The target was a DUF402 domain-containing protein from Thermoactinomycetaceae.

Target sequence (residues cited without a prefix): MIPKKGDTIRIESLKYGNLMHRAWKKSVILLPGEPLVLANYNAKVVEKNGVEWDFPGLAICLFSKRDWFHTVILYDDQFRLKEYYCNIASPYWWDEAGKTLCYIDYDWDLIVKPDWHYQWVDGDEFEANRLHYGYPQTVVDSVNRAKQELEGRVLRQEEPFSPEFAPFWYHQYLMLKTEAG

Starting antibody Fv (heavy chain H: and light chain L:, each numbered sequentially): VH: DVQLQESGPSLVKPSQTLSLTCSVTGDSITRRGWSWIRKFPGNRLEYMGYVSYNGLIFYNPSLKSRISITRDTSKNQYYLDLNSVTTEDTATYYCANGGADYWGQGTLVTVSA VL: DIVLTQSPATLSVTPGNSVSLSCRASQSVNIYLHWYQQKSHESPRLLIKYAKTRESGIPSRFRGRGRGTRFRLSINSVETEDFGMYFCQQLQLLPFTFGGGTKLEIK

This is the structural model for those sequences.
């Protein structure tokens, strides 16, 4: 199955060694290329223990086949930018059926606020998991390069960290929603 | 430093197509979104349209049937075509980045018989 | 479309005095409101981004404030180079509309 605009897919976040961590059951493709852009609204989330819960609101996710991070635009209940949540992670891949987007979560997260202040979080989790899972040096190097690239984009206000980006993707989401009826 | 320069005709006849080029230096057009904005006599500004970093388009609905924005990444340029112009399209046309942090010099286009 | 209403349309001031310009949005734009200055025969110049943040190189006498639907641009001790047009623009929702402008002129 070749992913196309409007297709519904599942997202699976894995820990190193392909261990299921968390899944989002239903996301719609807004852009099938590079980056791959997805949206979910009131997404049903599945934890590794099988517990399901609803993540409230709109999230628009940008994934890359090359970059060791992906970006989630989180919107508030009036569809204004709430924050960017950027996860340091492997490039994504598709499962064999082409219906589930998979990545390995590498623990670090960057939170970027609407005024462009930012904060790195979960670095202690990265250090613990690096030792526990035995991350190879190539992974560590890729994570460090990704952190430097992502922080640099915030500092230079390069996409996705520009004022037009969240409104543009919200507009794309509305256009798709109207078309699907 | 990023610089934007508009180029194109300063005079266009009614019913013709207004075609402008924005040449971008100091940054790749694939790193940002880009816009066209015009200022009418009497100081009214209109946001005309936007092209995203990966080539996706927004057109202001007031211009939807007449406007086209394209780009050529190999030349680091993006373009405005406005069809079927009237004297009401007389304005100074600006290119700008998507967030309008920086603008070109502007080019006055007069639509007159 | 989000409508931005700027007031007053014209503001006459003697250099050295302080002024405040208003921009009101028809619906919330959160902090996504920019202020521009445009002098005759020049391009718009970004003064304040995200309601409150001065752009690099903008004098500290320019101060922005507000959130949601009501915004102000203050100029403390107006200087002769400050005369010109001032526009607000919202970046919350496409199209990114502009206000009608306030002309700041010498009294």
């Amino acid at each position: 199955m070749i992913p196309k605009k409007g297709d519904t897919i599942r997202i699976e976040s894995l820990k190193y060694g392909n261990l299921m961590h968390r899944a989002w059951k239903k996301s719609v493709i807004l852009l099938p290329g590079e980056p791959l852009v997805l949206a979910n609204y009131n997404a049903k989330v599945v934890e590794k223990n099988g517990v399901e819960w609803d993540f409230p609101g709109l999230a628009i996710c940008l994934f890359s086949k090359r970059d060791w991070f992906h970006t989630v635009i989180l919107y508030d209940d009036q569809f204004r930018l709430k924050e960017y949540y950027c996860n340091i992670a492997s490039p994504y891949w598709w499962d064999e059926a082409g219906k589930t987007l998979c990545y390995i979560d590498y623990d670090w997260d960057l939170i970027v606020k609407p005024d462009w202040h930012y904060q790195w979080v979960d670095g202690d989790e990265f250090e613990a998991n690096r030792l526990h899972y035995g991350y190879p040096q190539t992974v560590v190097d890729s994570v460090n390069r990704a952190k430097q690239e992502l922080e640099g984009r915030v500092l230079r206000q390069e996409e996705p960290f520009s004022p037009e980006f969240a409104p543009f993707w919200y507009h794309q989401y509305l256009m798709l929603k109207t078309e699907a009826g | 430093d990023v610089q934007l320069q508009e180029s194109g005709p300063s005079l266009v006849k009614p019913s013709q197509t207004l075609s402008l080029t924005c040449s971008v230096t100091g940054d790749s057009i694939t790193r940002r979104g880009w816009s066209w904005i015009r200022k009418f006599p009497g100081n009214r500004l209109e946001y005309m349209g936007y092209v995203s970093y990966n080539g996706l388009i927004f057109y202001n609905p007031s211009l939807k049937s007449r406007i086209s924005i394209t780009r050529d990444t190999s030349k680091n340029q993006y373009y405005l075509d406005l069809n079927s112009v009237t004297t009401e399209d007389t304005a100074t046309y600006y290119c700008a980045n998507g967030g309008a942090d920086y603008w070109g010099q502007g080019t006055l286009v007069t639509v007159s018989a | 479309d989000i409508v931005l209403t700027q007031s007053p349309a014209t503001l006459s001031v003697t250099p050295g005095n302080s002024v405040s310009l208003s921009c009101r949005a028809s619906q919330s734009v959160n902090i996504y409101l920019h202020w521009y200055q445009q002098k005759s025969h020049e391009s718009p110049r970004l003064l304040i981004k995200y309601a409150k943040t001065r752009e690099s190189g903008i004098p500290s006498r320019f101060r922005g404030r507000g959130r949601g639907t009501r915004f102000r641009l203050s100029i403390n001790s107006v200087e002769t180079e400050d005369f010109g047009m001032y526009f607000c623009q919202q970046l919350q929702l496409l199209p990114f509309t502009f206000g009608g402008g306030t002309k700041l002129e010498i009294k």

Nothing here was measured: all structures and binding effects were predicted by computation.

Under the first mutation, H:S52->L, predicted affinity for the target fell sharply. In the parent, this CDR-H2 serine rested against F168. The leucine candidate could not be placed reliably on the target, so its contacts offered no explanation. The starting design remained the parent.

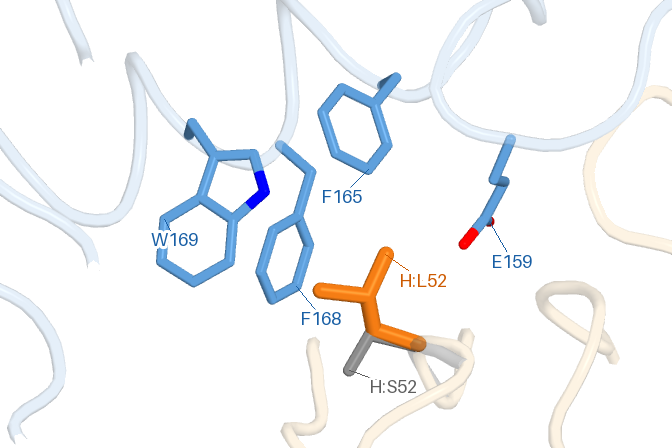
H:S52->L beside E159, F165, F168 and W169, with the old side chain in gray, the new one in orange and target residues in blue. Only one of the repeated predictions is pictured each time, with dashes for its possible hydrogen bonds; some don't hold up in repeat predictions, and the text doesn't count them.

Our model suggested that H:L56->F hindered recognition of the target. The CDR-H2 leucine had nestled against a hydrophobic patch formed by L31, F168 and W169. A larger, rigid ring may have fitted there poorly, although the candidate gave no dependable structure to confirm this. Leucine stayed.

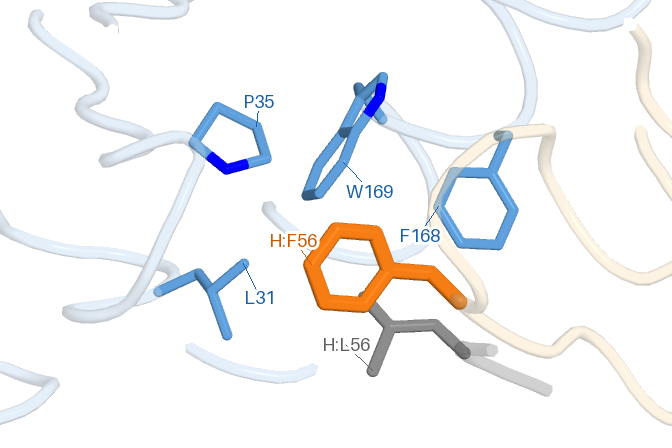
H:L56->F with target residues L31, P35, F168 and W169.

L:Y50->H on the binder brought predicted binding down relative to the parent. This CDR-L2 tyrosine had hydrogen-bonded to W116 and lain against both W116 and P163. The smaller histidine might have covered those rings less well, but its placement was uncertain. Tyrosine was kept.

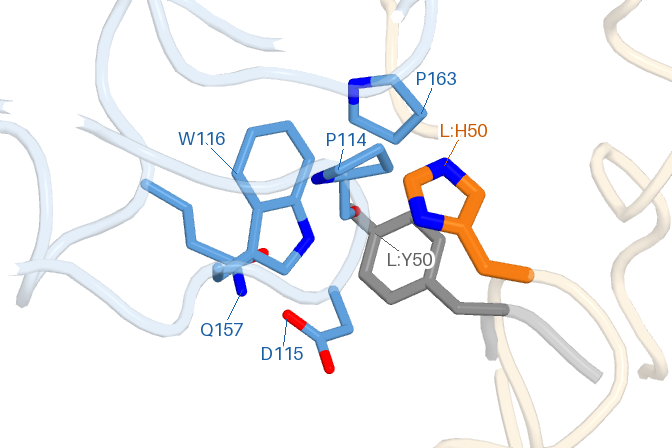
L:Y50->H near target residues W116, Q157 and P163.

With H:R32->E in place, the binder was predicted to fall far short of the parent. The CDR-H1 arginine had donated a hydrogen bond to the backbone of Q157. No trustworthy arrangement emerged for the candidate, but a charged glutamate cannot donate that bond, and nearby E158 and E159 may have repelled it. The mutation was dropped.

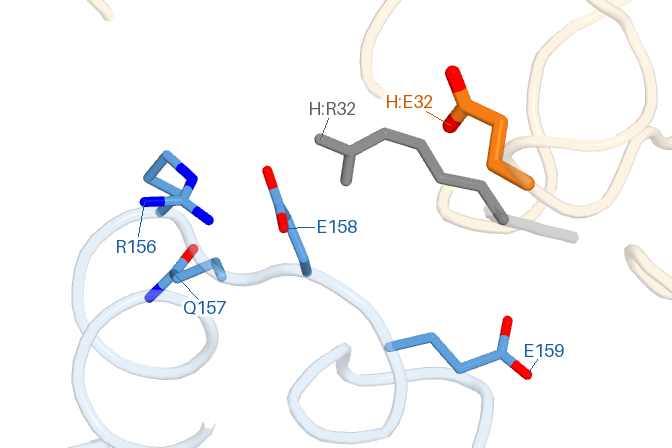
H:R32->E alongside target residues R156, Q157, E158 and E159.

In this model, H:G98->A appeared to leave the binder no better or worse at binding the target. The CDR-H3 glycine had only grazed E164, whereas alanine settled against it. The backbone of H:G33 gained a hydrogen bond to E159, while that of H:G99 lost one to E164, and L:I31 left P114. The gains and losses may have cancelled, and the parent was retained.

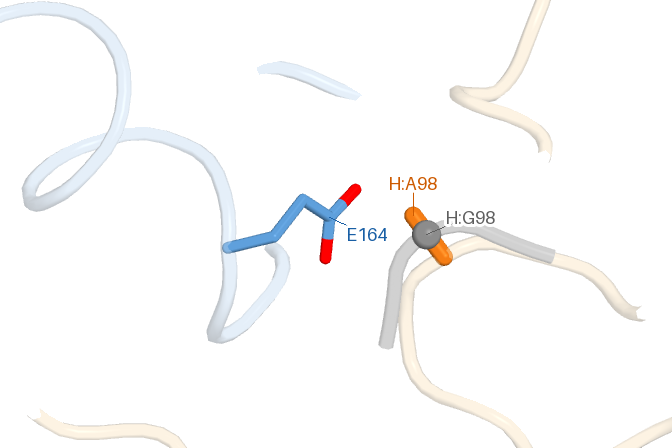
H:G98->A next to target residue E164.

With H:Y53->R installed, the candidate was predicted to be a far superior binder. The CDR-H2 tyrosine had touched P35, E159 and F165. Arginine kept only E159, but formed a salt bridge with it, suggesting that a positive charge suited this acidic spot.

Contacts also shifted elsewhere. L:Y32 moved from L81 to P114, hydrogen-bonding to its backbone, and L:Y50 reached Q157, while L:I31 lost P114 and H:G99 lost its bond to E164. This candidate became the parent.

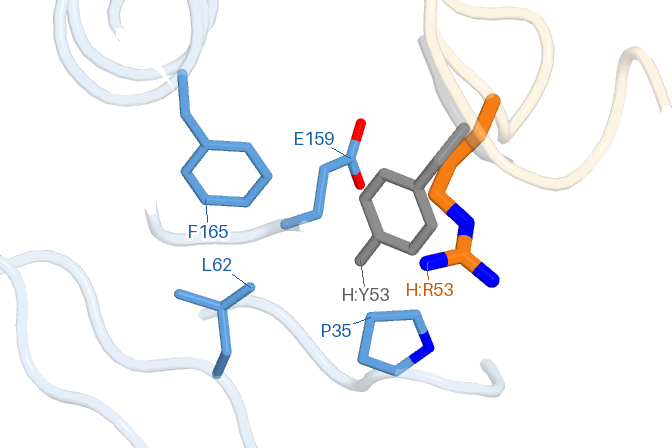
H:Y53->R among target residues P35, L62, E159 and F165.

Under H:Y50->R, computed affinity dropped steeply from that of the new parent. The CDR-H2 tyrosine had leaned on E164 and F168, and the candidate could not be positioned with confidence. An acidic neighbor was apparently not enough to justify arginine, perhaps because the site needed a flat ring. Tyrosine remained.

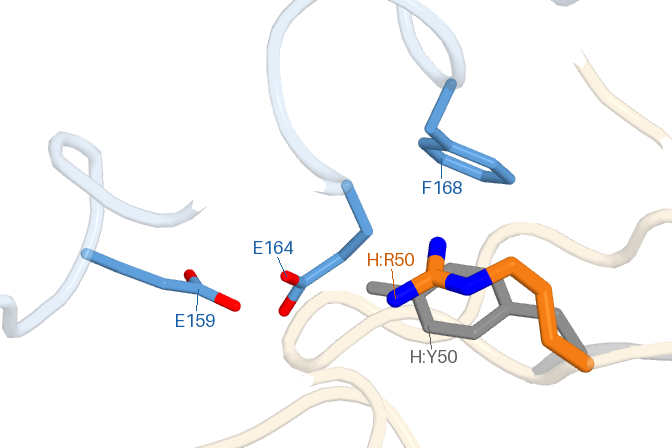
H:Y50->R overlaid on the parent's pose, with target residues E159, E164 and F168.

Our model suggested that L:Y32->F enhanced recognition of the target. Removing the hydroxyl from this CDR-L1 ring cost the hydrogen bond to the P114 backbone, and the P163 contact went too. Phenylalanine stayed against P114 and picked up L81, so a nonpolar fit plausibly mattered more here than the polar bond. The mutation joined H:Y53->R in the parent.

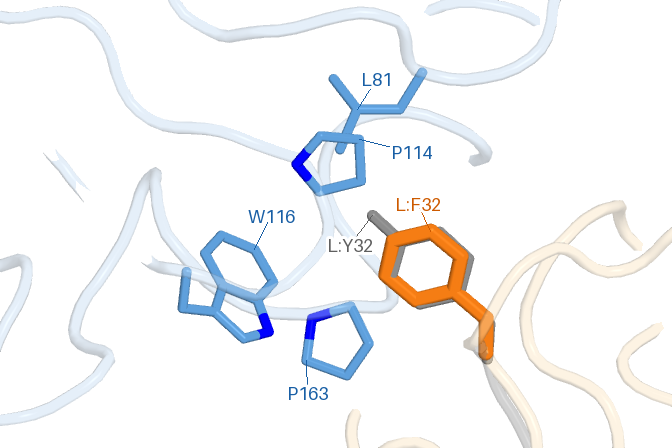
L:Y32->F with target residues L81, P114, W116 and P163.

L:Y50->W on the binder lowered predicted binding compared with the parent. Tryptophan touched W116, Q157 and P163, just as tyrosine had, but lacked the hydrogen bond that tyrosine made to Q157 in this parent. Since histidine had also fared worse, the site seemed to prefer tyrosine's particular combination of ring and hydroxyl. The parent was unchanged.

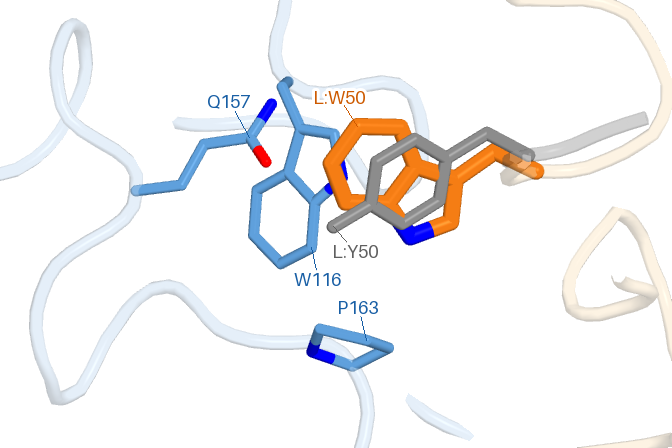
L:Y50->W beside target residues W116, Q157 and P163.

With L:F96->V in place, the modelled binder underperformed the parent by a wide margin. The CDR-L3 phenylalanine had pressed against E164 and P167, whereas valine, probably too short, held no lasting contact.

The heavy chain was affected as well. H:R53 lost its salt bridge, H:S52 left F168 and H:N54 left L31. Although H:R31 gained contact with E158, like charges drew together: H:D27 with E158, and H:R31 with R156. Phenylalanine was kept.

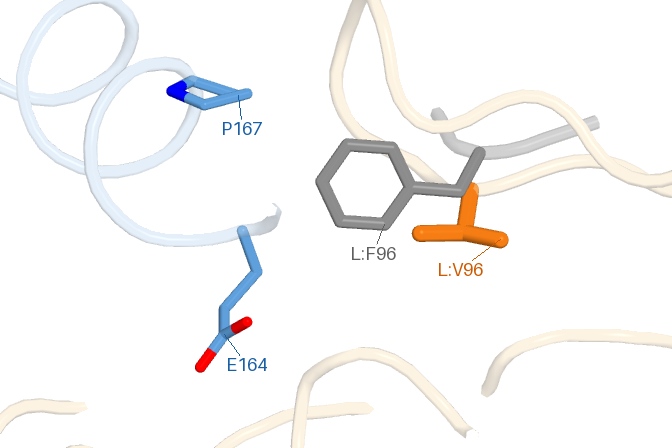
L:F96->V near target residues E164 and P167.

In this model, L:Q92->F appeared to leave the binder much worse at binding the target. Both side chains at this CDR-L3 position lay against R80, so the local contact did not explain the result. The heavy chain showed the same changes as in the previous candidate, including the broken salt bridge, which suggested that the bulky ring altered how the whole Fv sat. Glutamine stayed.

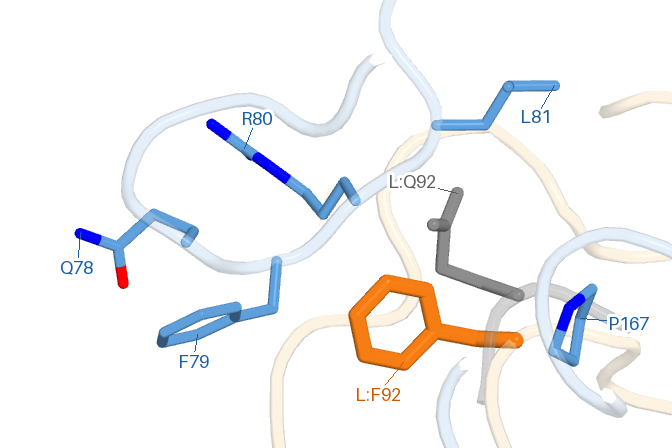
L:Q92->F among target residues Q78, F79, R80, L81 and P167.

With H:Y50->A installed, the candidate was expected to be an inferior binder. Alanine maintained neither of tyrosine's contacts with E164 and F168. Elsewhere, H:L56 gained L31 and L:F32 lost L81. Taken with the arginine result, this pointed to a need for the aromatic ring, which was retained.

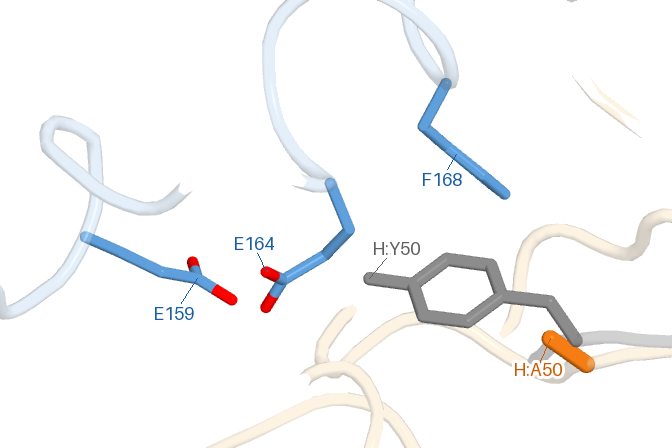
H:Y50->A with target residues E159, E164 and F168.

Under the reversion H:R53->Y, predicted affinity went down substantially. Tyrosine recovered P35 and F165 and still touched E159, but could not form the salt bridge. Meanwhile, H:L56 replaced H:N54 against L31. Touching more residues apparently did not make up for losing the charge, and the parent kept arginine.

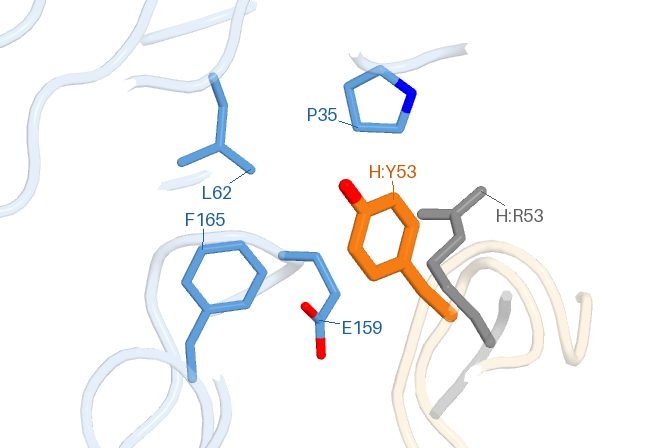
H:R53->Y beside target residues P35, L62, E159 and F165.

Our model suggested that H:S52->L, tried again on the current parent, enhanced recognition of the target. Where serine had met only F168, leucine reached E159, F165, F168 and W169, plausibly filling a largely aromatic hollow. H:R32 and H:Y50 gained hydrogen bonds to the backbones of Q157 and E164, respectively. In exchange, H:R53 lost its salt bridge, H:N54 left L31, L:L94 left F168, and H:R31 approached the like-charged R156.

The same mutation had been strongly disfavored in the starting design, so its value evidently depended on H:Y53->R, L:Y32->F or both. This time it was carried forward.

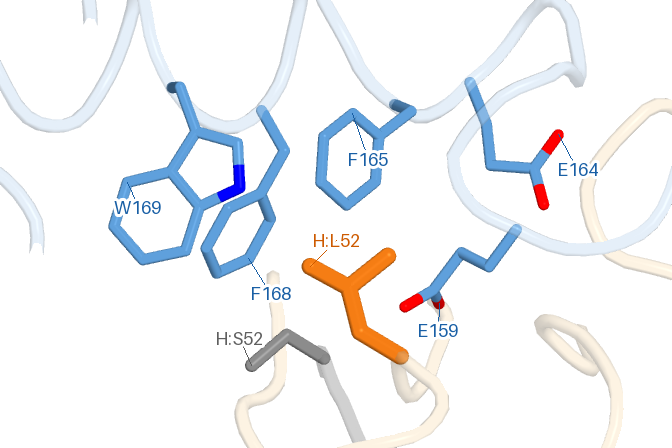
H:S52->L among target residues E159, E164, F165, F168 and W169.

The best design overall was H:S52->L + H:Y53->R + L:Y32->F, predicted to bind far better than the start through a confidently modelled interface.

Its sequence: VH: DVQLQESGPSLVKPSQTLSLTCSVTGDSITRRGWSWIRKFPGNRLEYMGYVLRNGLIFYNPSLKSRISITRDTSKNQYYLDLNSVTTEDTATYYCANGGADYWGQGTLVTVSA VL: DIVLTQSPATLSVTPGNSVSLSCRASQSVNIFLHWYQQKSHESPRLLIKYAKTRESGIPSRFRGRGRGTRFRLSINSVETEDFGMYFCQQLQLLPFTFGGGTKLEIK

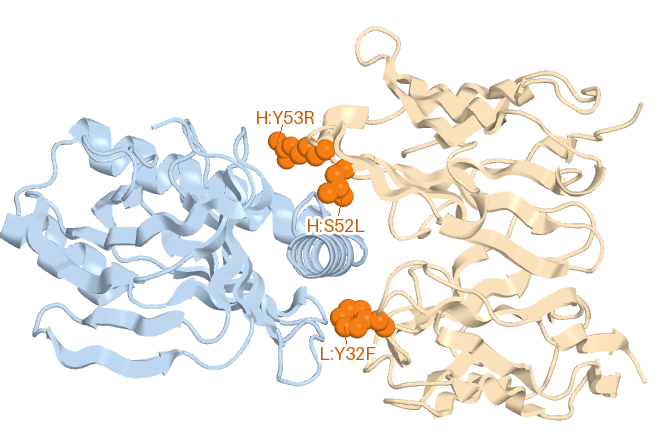
The final complex, with the target in pale blue, the binder in pale orange and the side chains of H:S52->L + H:Y53->R + L:Y32->F as orange spheres.

Taken together, the predictions favored a binder that covered the target's helical surface from E164 to H171 with aliphatic and aromatic side chains. These included leucines at H:52 and H:56 against F168 and W169, tyrosine at H:50, and phenylalanine at L:96. Leucine at H:52 helped only once the other two retained mutations were present. Nearby, phenylalanine at L:32 suited L81 and P114, while tyrosine at L:50 suited W116 and P163.

Along the loop from Q157 to E159, the predictions favored arginine at H:32 and H:53. In the final design, H:R32 hydrogen-bonded to the target backbone, and H:R53 held E159 through side-chain contact and its own backbone, without the earlier salt bridge. The changes to avoid were an acid at H:32, arginine or alanine at H:50, valine at L:96, phenylalanine at H:56 or L:92, and histidine or tryptophan at L:50.